Substitutions in a minibinder against a universal stress protein

The target was a universal stress protein from Acidithiobacillaceae: MSYHKILVAVDFSGMAGTVLAHAGEEARLHQAELTLLHILDTQIMDLQLPEELLPSSLEMMQRLRSLAQERLDALQKSTVVPSHGVLLEKAGGIGRNICEYAAEGTHDLIVIGSQEQGAIGRLLLGSVASAVVHHAHCPVLVVKAPAAA

The starting design was a 93-residue minibinder: MSEEEKLEYTEAKKKATKLYNILEKKLKEIKKQIEELEDDDDADIDEYYDKINFYNSTEGISKATKEILEELEKTGKVPEDWEEAMMMGYKGN

A model of the two together, with the target as the first chain:
């Protein structure tokens, strides 16, 4: 009936604002705490690229981390409800990690986008959204893209 | 073009071409792994989700790299921050 702790998992795609707007409205309506979660996926290290092609890979990861924090801060400032941001670094298992964070923090609603449309695989939603729906122990609100993807 | 600009162009094209070829080879490998998981009744669904996510992230870098190669050929100039632009094709979720 009523939500108290809402987790919104954001990426920095064009959908991030729409996903956050939906989560913010739910937080406003229920007077709930709102947490913005972004997981920076470190799986790029698994590509095993030669150092001469990416000689500054550690520097690039540091820059990506700083950019992710900046973007998360900007999204947080755009919300009209009280919120706080969380940035995690994980190597894969992104949807599972979202659900684990939500469970550990006793969140009672997860909000996530469905933007991840690839031709690969046989998923109706993106791989992250599919994993969240599969693993969540609370309701999940999946925000669909308004544009064809 | 100056000699410095020609060297910069050649090195950028060499690096981006090599990276693109490696990424395309990797994408073929990941695609086969996804297909094997789809044909395996005992496959771990989380491994399936992770492989698809990894494929999509790797494809993002490959597409960004290809766009840089097209920009190089179209303009004859090295785009600013081209190495960072390639990494921005990697989707963090």
């Amino acid at each position: 009936m009523s939500y108290h702790k809402i987790l919104v998992a954001v990426d920095f795609s064009g959908m991030a604002g729409t996903v956050l707007a939906h989560a913010g409205e739910e937080a406003r309506l229920h007077q709930a705490e709102l947490t913005l979660l972004h997981i920076l996926d470190t799986q790029i290290m698994d590509l095993q690229l030669p150092e001469e092609l990416l000689p500054s890979s550690l520097e690039m990861m540091q820059r990506l981390r700083s950019l992710a924090q900046e973007r998360l801060d900007a999204l947080q400032k755009s919300t009209v409800v009280p919120s706080h941001g969380v940035l995690l670094e994980k190597a894969g298992g992104i949807g599972r990690n979202i659900c684990e964070y939500a469970a550990e923090g006793t969140h009672d609603l997860i909000v996530i986008g469905s933007q991840e449309q690839g031709a690969i695989g046989r998923l109706l939603l993106g791989s992250v959204a599919s994993a969240v729906v599969h693993h969540a122990h609370c309701p999940v609100l999946v925000v669909k893209a308004p544009a064809a993807a | 073009m100056s000699e410095e600009e020609k060297l910069e162009y050649t090195e950028a094209k060499k690096k981006a071409t090599k990276l693109y070829n490696i990424l395309e080879k990797k994408l073929k490998e990941i695609k086969k792994q996804i297909e094997e998981l789809e044909d395996d009744d005992d496959a771990d669904i989380d491994e399936y989700y992770d492989k698809i996510n990894f494929y999509n992230s790797t494809e993002g870098i490959s597409k960004a790299t290809k766009e840089i190669l097209e920009e190089l050929e179209k303009t004859g100039k090295v785009p600013e921050d081209w190495e960072e632009a390639m990494m921005m094709g990697y989707k963090g979720n």

Three binder helices met the target. Helix 1 ran from the target's Leu47–Leu53 stretch to its Ile120–Arg122 loop. Helix 2 touched target residues including Gln43, Gly93, Leu123 and Ala131, while helix 3 lay against the target's Met60, Leu64 and Leu67.

All structures, and all verdicts on whether binding rose, fell or held, came from computation rather than measurement. Each step was built on and compared with the current lead, initially the starting design.

1. Phe54Tyr + Asn56Phe, both in helix 2, was predicted to bind about as tightly as the starting design. The tyrosine kept the target's Gln43 but lost its Asp46 and Leu47. The phenylalanine packed against the target's Gln117 and Ile120, where asparagine had only grazed the surface. Gain and loss may have cancelled, and neither substitution was kept.

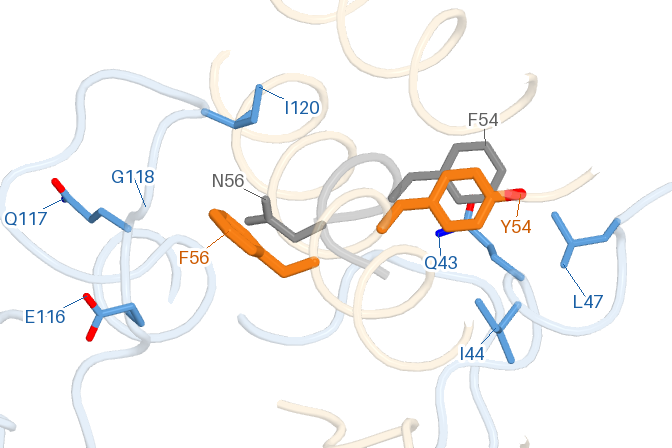
Phe54Tyr + Asn56Phe near the target's Gln43, Leu47, Gln117 and Ile120, with old side chains gray, new ones orange and target residues blue. Each close-up shows one of several predicted models, with close polar atoms joined by dashes; the text goes by what most predictions agree on, which may be fewer bonds.

2. Glu38Gln + Phe54His left predicted binding essentially unchanged. In helix 1, glutamine exchanged a salt bridge with the target's Arg122 for a hydrogen bond to that residue's backbone. His54 made little of the packing that phenylalanine had, suggesting that this packing was dispensable. The lead stayed.

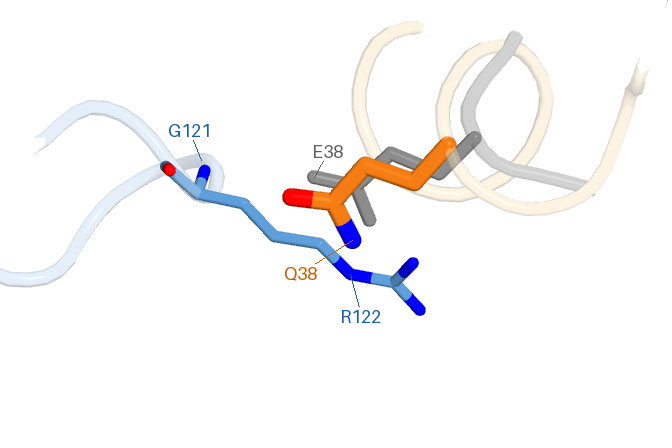
Glu38Gln beside the target's Gly121 and Arg122.

3. With Ile52Val, in helix 2, the design was expected to bind much as before. Valine, one carbon shorter, still reached the target's Ser127 but not its Leu123. The position seemed to tolerate a smaller branched side chain, though isoleucine was retained.

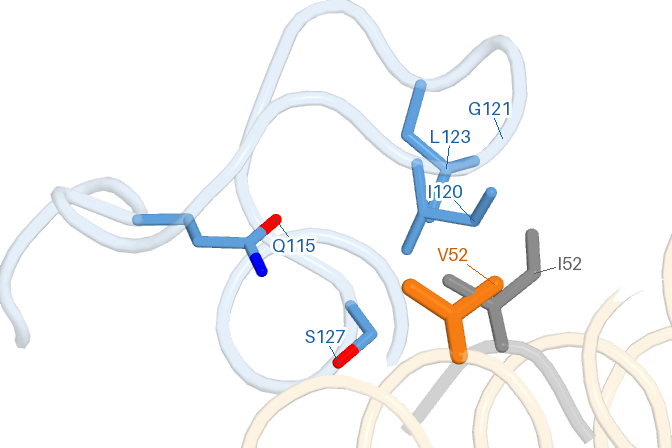
Ile52Val with the target's Leu123 and Ser127.

4. Lys18Leu + Asp50Glu + Asn56Phe made no clear difference to predicted binding. Leu18, in helix 1, kept the target's Leu53 but gave up a salt bridge to its Glu52. In helix 2, Glu50 preserved the hydrogen bond to the target's Gly93 backbone and added packing on its Gly92, while Phe56 again reached the target's Ile120. None was carried forward.

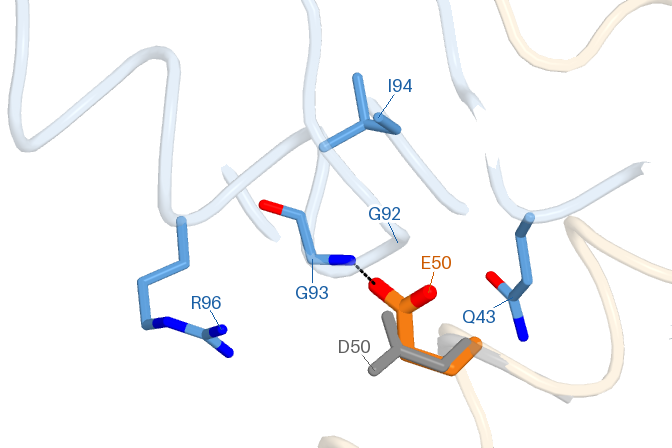
Asp50Glu near the target's Gly92 and Gly93.

5. For Lys31Tyr + Met86Phe, computed binding was again comparable. Tyr31, in helix 1, kept the target's Ile120 and added packing and a hydrogen bond with its Arg122. Phe86, in helix 3, rested on the target's Leu54, which methionine had only brushed. However, the binder's Tyr48 lost its hydrogen bond to the Arg122 backbone, perhaps offsetting these additions. The lead was unchanged.

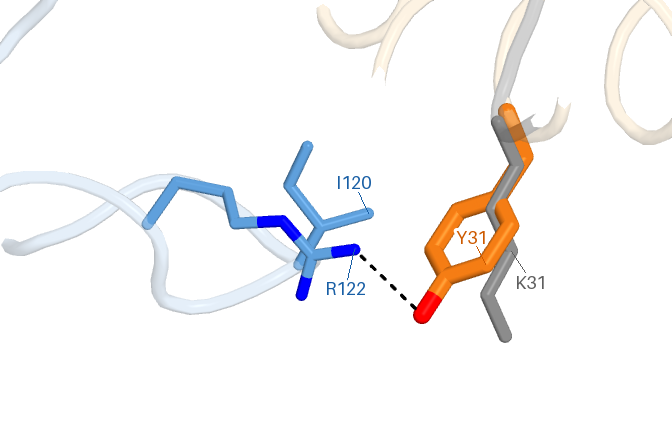
Lys31Tyr beside the target's Ile120 and Arg122.

6. Ile52Val + Met88Ala was predicted to bind on a par with the lead. This time valine held both Leu123 and Ser127 of the target. Alanine, in helix 3, surrendered most of methionine's contact with the target's Leu67, so that contact apparently mattered little. The pair was set aside.

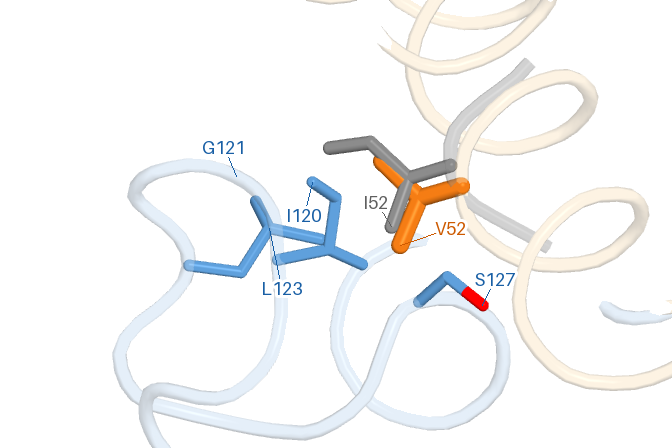
Ile52Val among the target's Gly121, Leu123 and Ser127.

7. Tyr49Asp + Tyr90Phe was predicted to bind more weakly and was dropped. In helix 2, Tyr49 had covered the target's Leu123, Ser130 and Ala131, whereas the short, charged aspartate reached only its Ser127. In helix 3, Phe90 packed on the target's Asp41 and Ile44 but lacked the hydroxyl that had bonded to the Asp41 backbone. Helix 1 also lost packing on the target's Ile120 and Arg122. Either substitution could have been responsible.

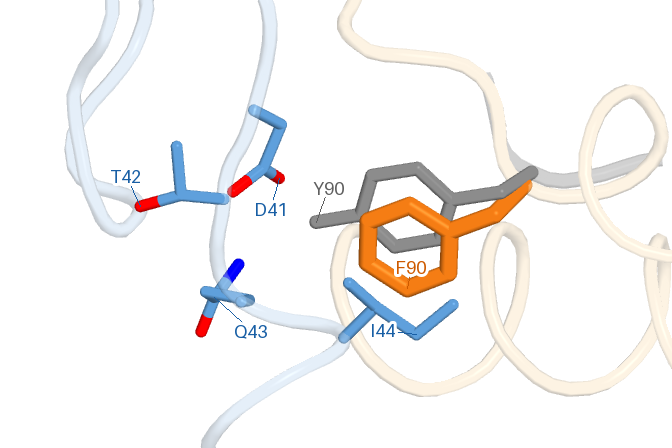
Tyr90Phe near the target's Asp41 and Ile44.

8. Glu83Leu, in helix 3, was predicted to bind more tightly and became the current lead. Glutamate had scarcely met the target's Leu53, while leucine packed against its Leu54 and Pro55. A nonpolar side chain probably suited these greasy residues better than a carboxylate, which is costly to strip of water. The binder's Lys26 also gained a hydrogen bond to the target's Leu47 backbone.

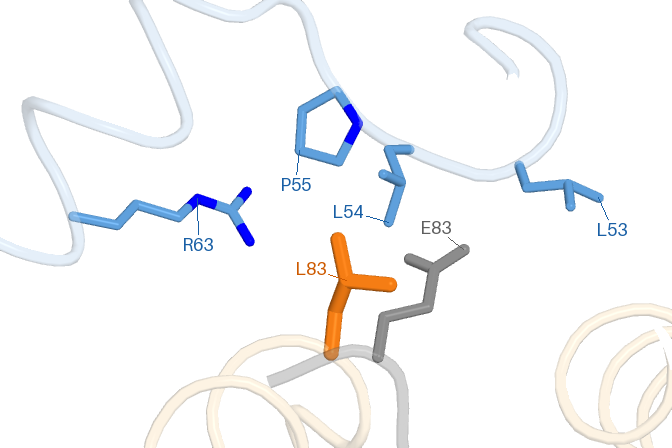
Glu83Leu with the target's Leu53, Leu54 and Pro55.

9. Asp50Phe + Tyr55Phe, both in helix 2, gave weaker predicted binding and was discarded. Phe50 lay on the target's Gln43 and Gly92 but lost the hydrogen bond to its Gly93 backbone, while Phe55 packed on the target's Ile120 as tyrosine had. The lost bond was a plausible cause, since glutamate had preserved it in step 4, although neither substitution was tested alone.

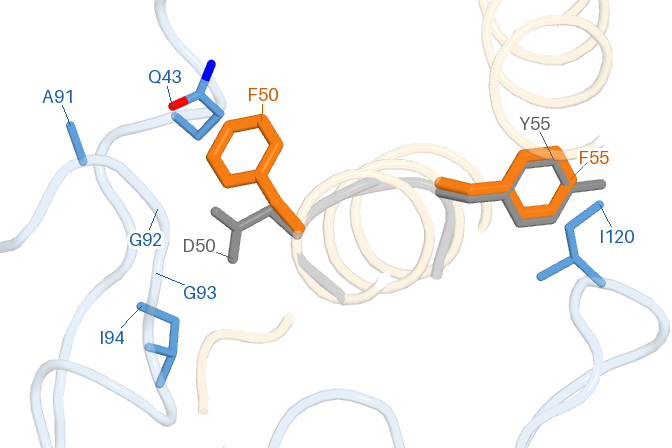
Asp50Phe + Tyr55Phe near the target's Gln43, Gly92, Gly93 and Ile120.

10. Lys15Arg + Ile34Phe, both in helix 1, was expected to bind about as well as the current lead. Arginine kept lysine's packing on the target's Leu53 and added a hydrogen bond to its backbone. Phenylalanine touched the target's Ile120 as isoleucine had, but the binder's Lys31 lost that contact. Neither substitution was adopted.

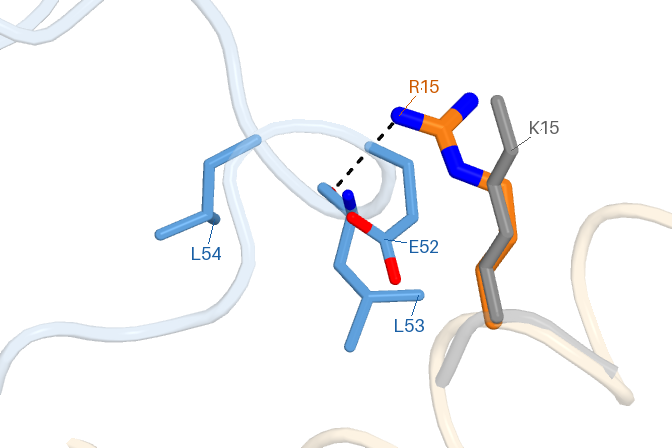
Lys15Arg beside the target's Glu52, Leu53 and Leu54.

11. The design carrying Leu19Asp + Ile34Phe + Tyr48Gln was predicted to bind more weakly, so the lead stood. In helix 1, Leu19 had nestled among the target's Leu49, Leu53 and Leu54. Aspartate formed backbone hydrogen bonds there but packed only on Leu54. In helix 2, Gln48 made no lasting contact, forfeiting tyrosine's bond to the target's Arg122 backbone and packing on its Leu123. Phe34, still on the target's Ile120, had been tolerated in step 10, making the other two likelier causes.

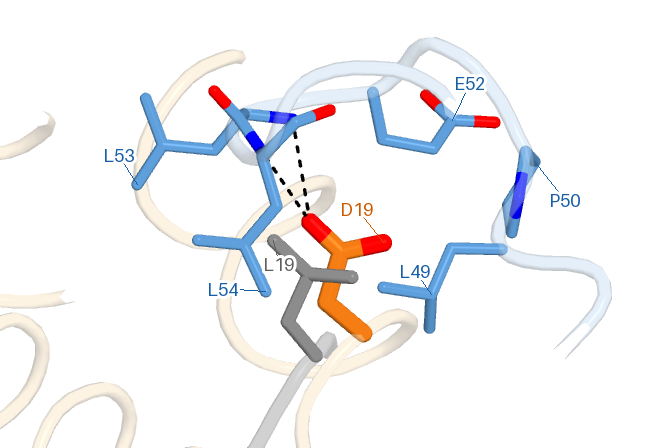
Leu19Asp among the target's Leu49, Leu53 and Leu54.

12. Glu84Phe + Met87Ile + Met88Ala, all in helix 3, was predicted to bind more tightly, and all three entered the current lead. Glu84 had touched only the target's Arg63, whereas phenylalanine also covered its Leu64 and Leu67. Ile87 kept the target's Met60 and Leu64 but lost its Ile44, and Ala88 only skimmed the surface. The ring may have taken over the patch vacated by Met88, but individual contributions were not separated.

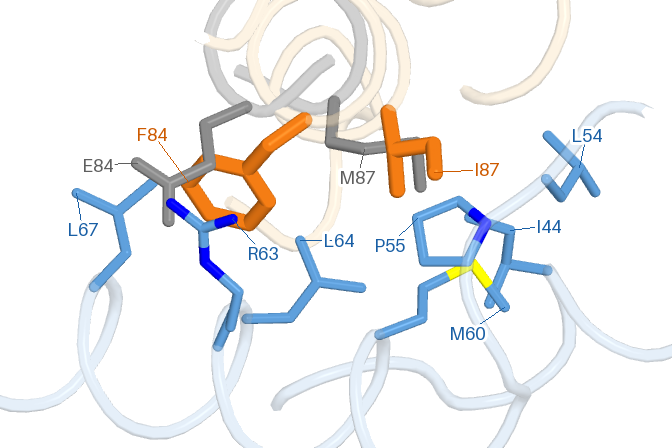
Met87Ile + Glu84Phe against the target's Met60, Arg63, Leu64 and Leu67.

13. Lys14Arg + Lys91Leu was computed to bind more tightly than that lead and replaced it. In helix 1, Arg14 just brushed the target's Glu52, where lysine had made no stable contact, and the binder's Lys18 regained its salt bridge there. In helix 3, position 91 traded a salt bridge with the target's Glu116 for packing on its Leu64, Leu67 and Ala68. Fuller coverage of this hydrophobic face seemed the likelier explanation, though the pair was only tested together.

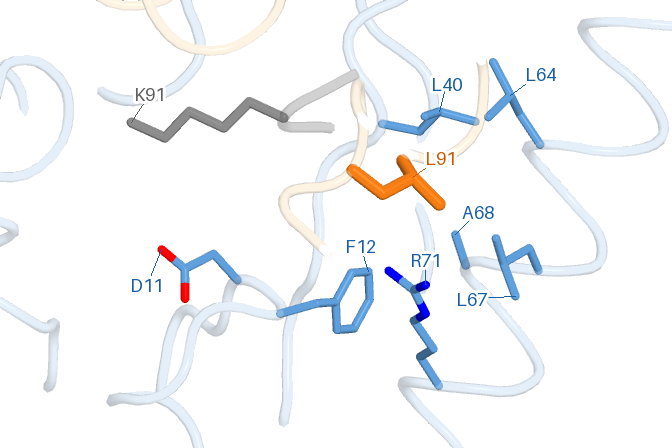
Lys91Leu with the target's Leu64, Leu67 and Ala68.

14. Ile22Val, in helix 1, preserved predicted binding. Both side chains packed on the target's Pro50, so the extra carbon apparently added little. The current lead kept isoleucine.

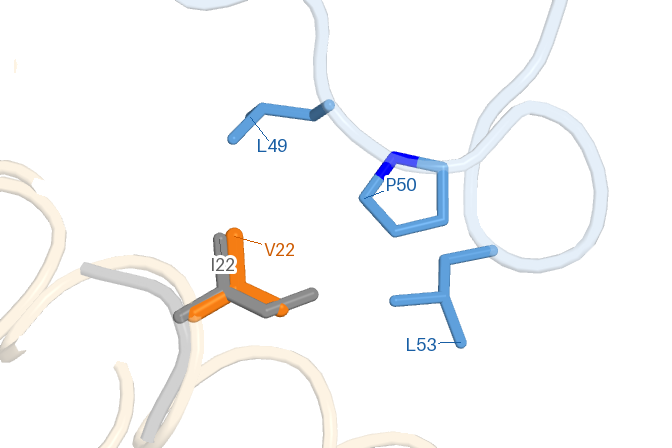
Ile22Val beside the target's Pro50.

15. With Tyr49Phe, the design was predicted to bind more weakly, and tyrosine stayed. Both rings packed on the target's Leu123, Ser130, Ala131 and His134, so local contacts did not explain the result. Farther away, the binder's Phe84 lost the target's Arg63 and Leu64. Together with step 7, this suggested a preference for both the ring and its hydroxyl.

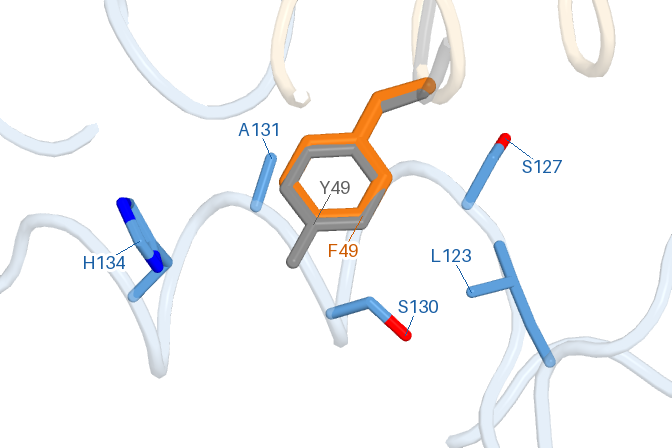
Tyr49Phe with the target's Leu123, Ser130, Ala131 and His134.

16. Ile61Trp, in helix 2, also led to weaker predicted binding and was not kept. Isoleucine had touched only the target's Ile44, while tryptophan added its Leu47, Leu49 and Leu54. Yet the binder's Leu19 lost the target's Leu53, and its Lys26 lost the bond to the target's Leu47 backbone. The bulky ring may have displaced its neighbours.

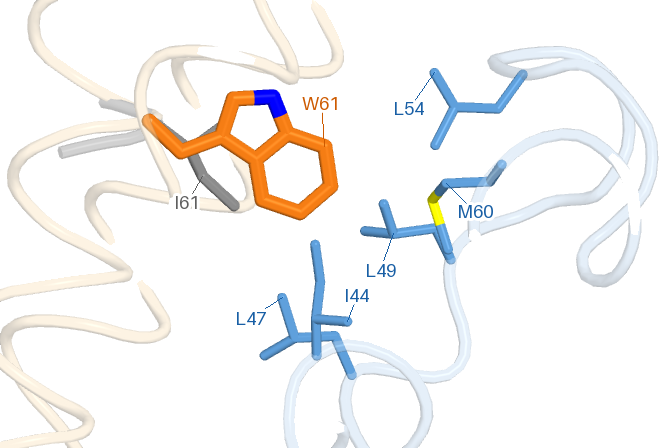
Ile61Trp among the target's Ile44, Leu47, Leu49 and Leu54.

The best design came from step 13 and carried Lys14Arg + Glu83Leu + Glu84Phe + Met87Ile + Met88Ala + Lys91Leu. It had a confidently modelled interface and was predicted to bind far more tightly than the starting design.

Its sequence was: MSEEEKLEYTEAKRKATKLYNILEKKLKEIKKQIEELEDDDDADIDEYYDKINFYNSTEGISKATKEILEELEKTGKVPEDWLFAMIAGYLGN

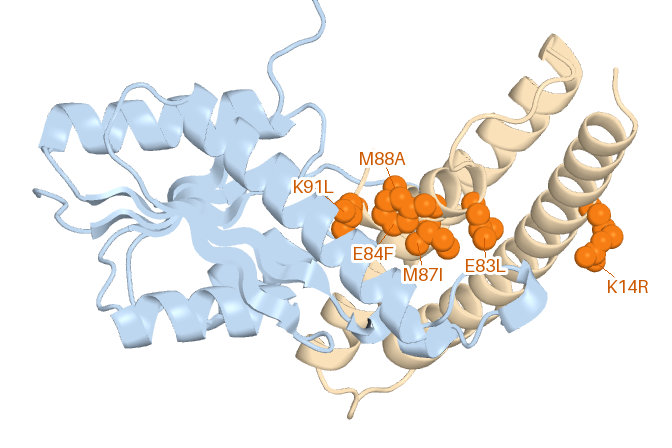
The final complex, with the target pale blue, the binder pale orange and side chains that differ from the start as orange spheres.

Against this target, the predictions favored a nonpolar face on binder helix 3. Leu83 and Ile87 met the target's Leu54, while Phe84, Ile87 and Leu91 covered its Met60–Ala68 stretch. Every improving step replaced a charged residue on this helix with a hydrophobic one, though only Glu83Leu was tested alone.

Elsewhere, the predictions favored keeping binder Tyr49 against the target's Leu123 and Ala131, and a compact side chain such as isoleucine at 61. Combined substitutions gave less certain support for leucine at binder position 19, a hydrogen-bonding carboxylate at 50, and tyrosines at 48 and 90 that bonded to the target's backbone. Binder positions 22, 52 and 54 tolerated the replacements tried. The changes to avoid, on these predictions, were placing aspartate on hydrophobic patches, removing backbone hydrogen bonds at 48, 50 or 90, and adding bulk where neighbouring residues already fitted.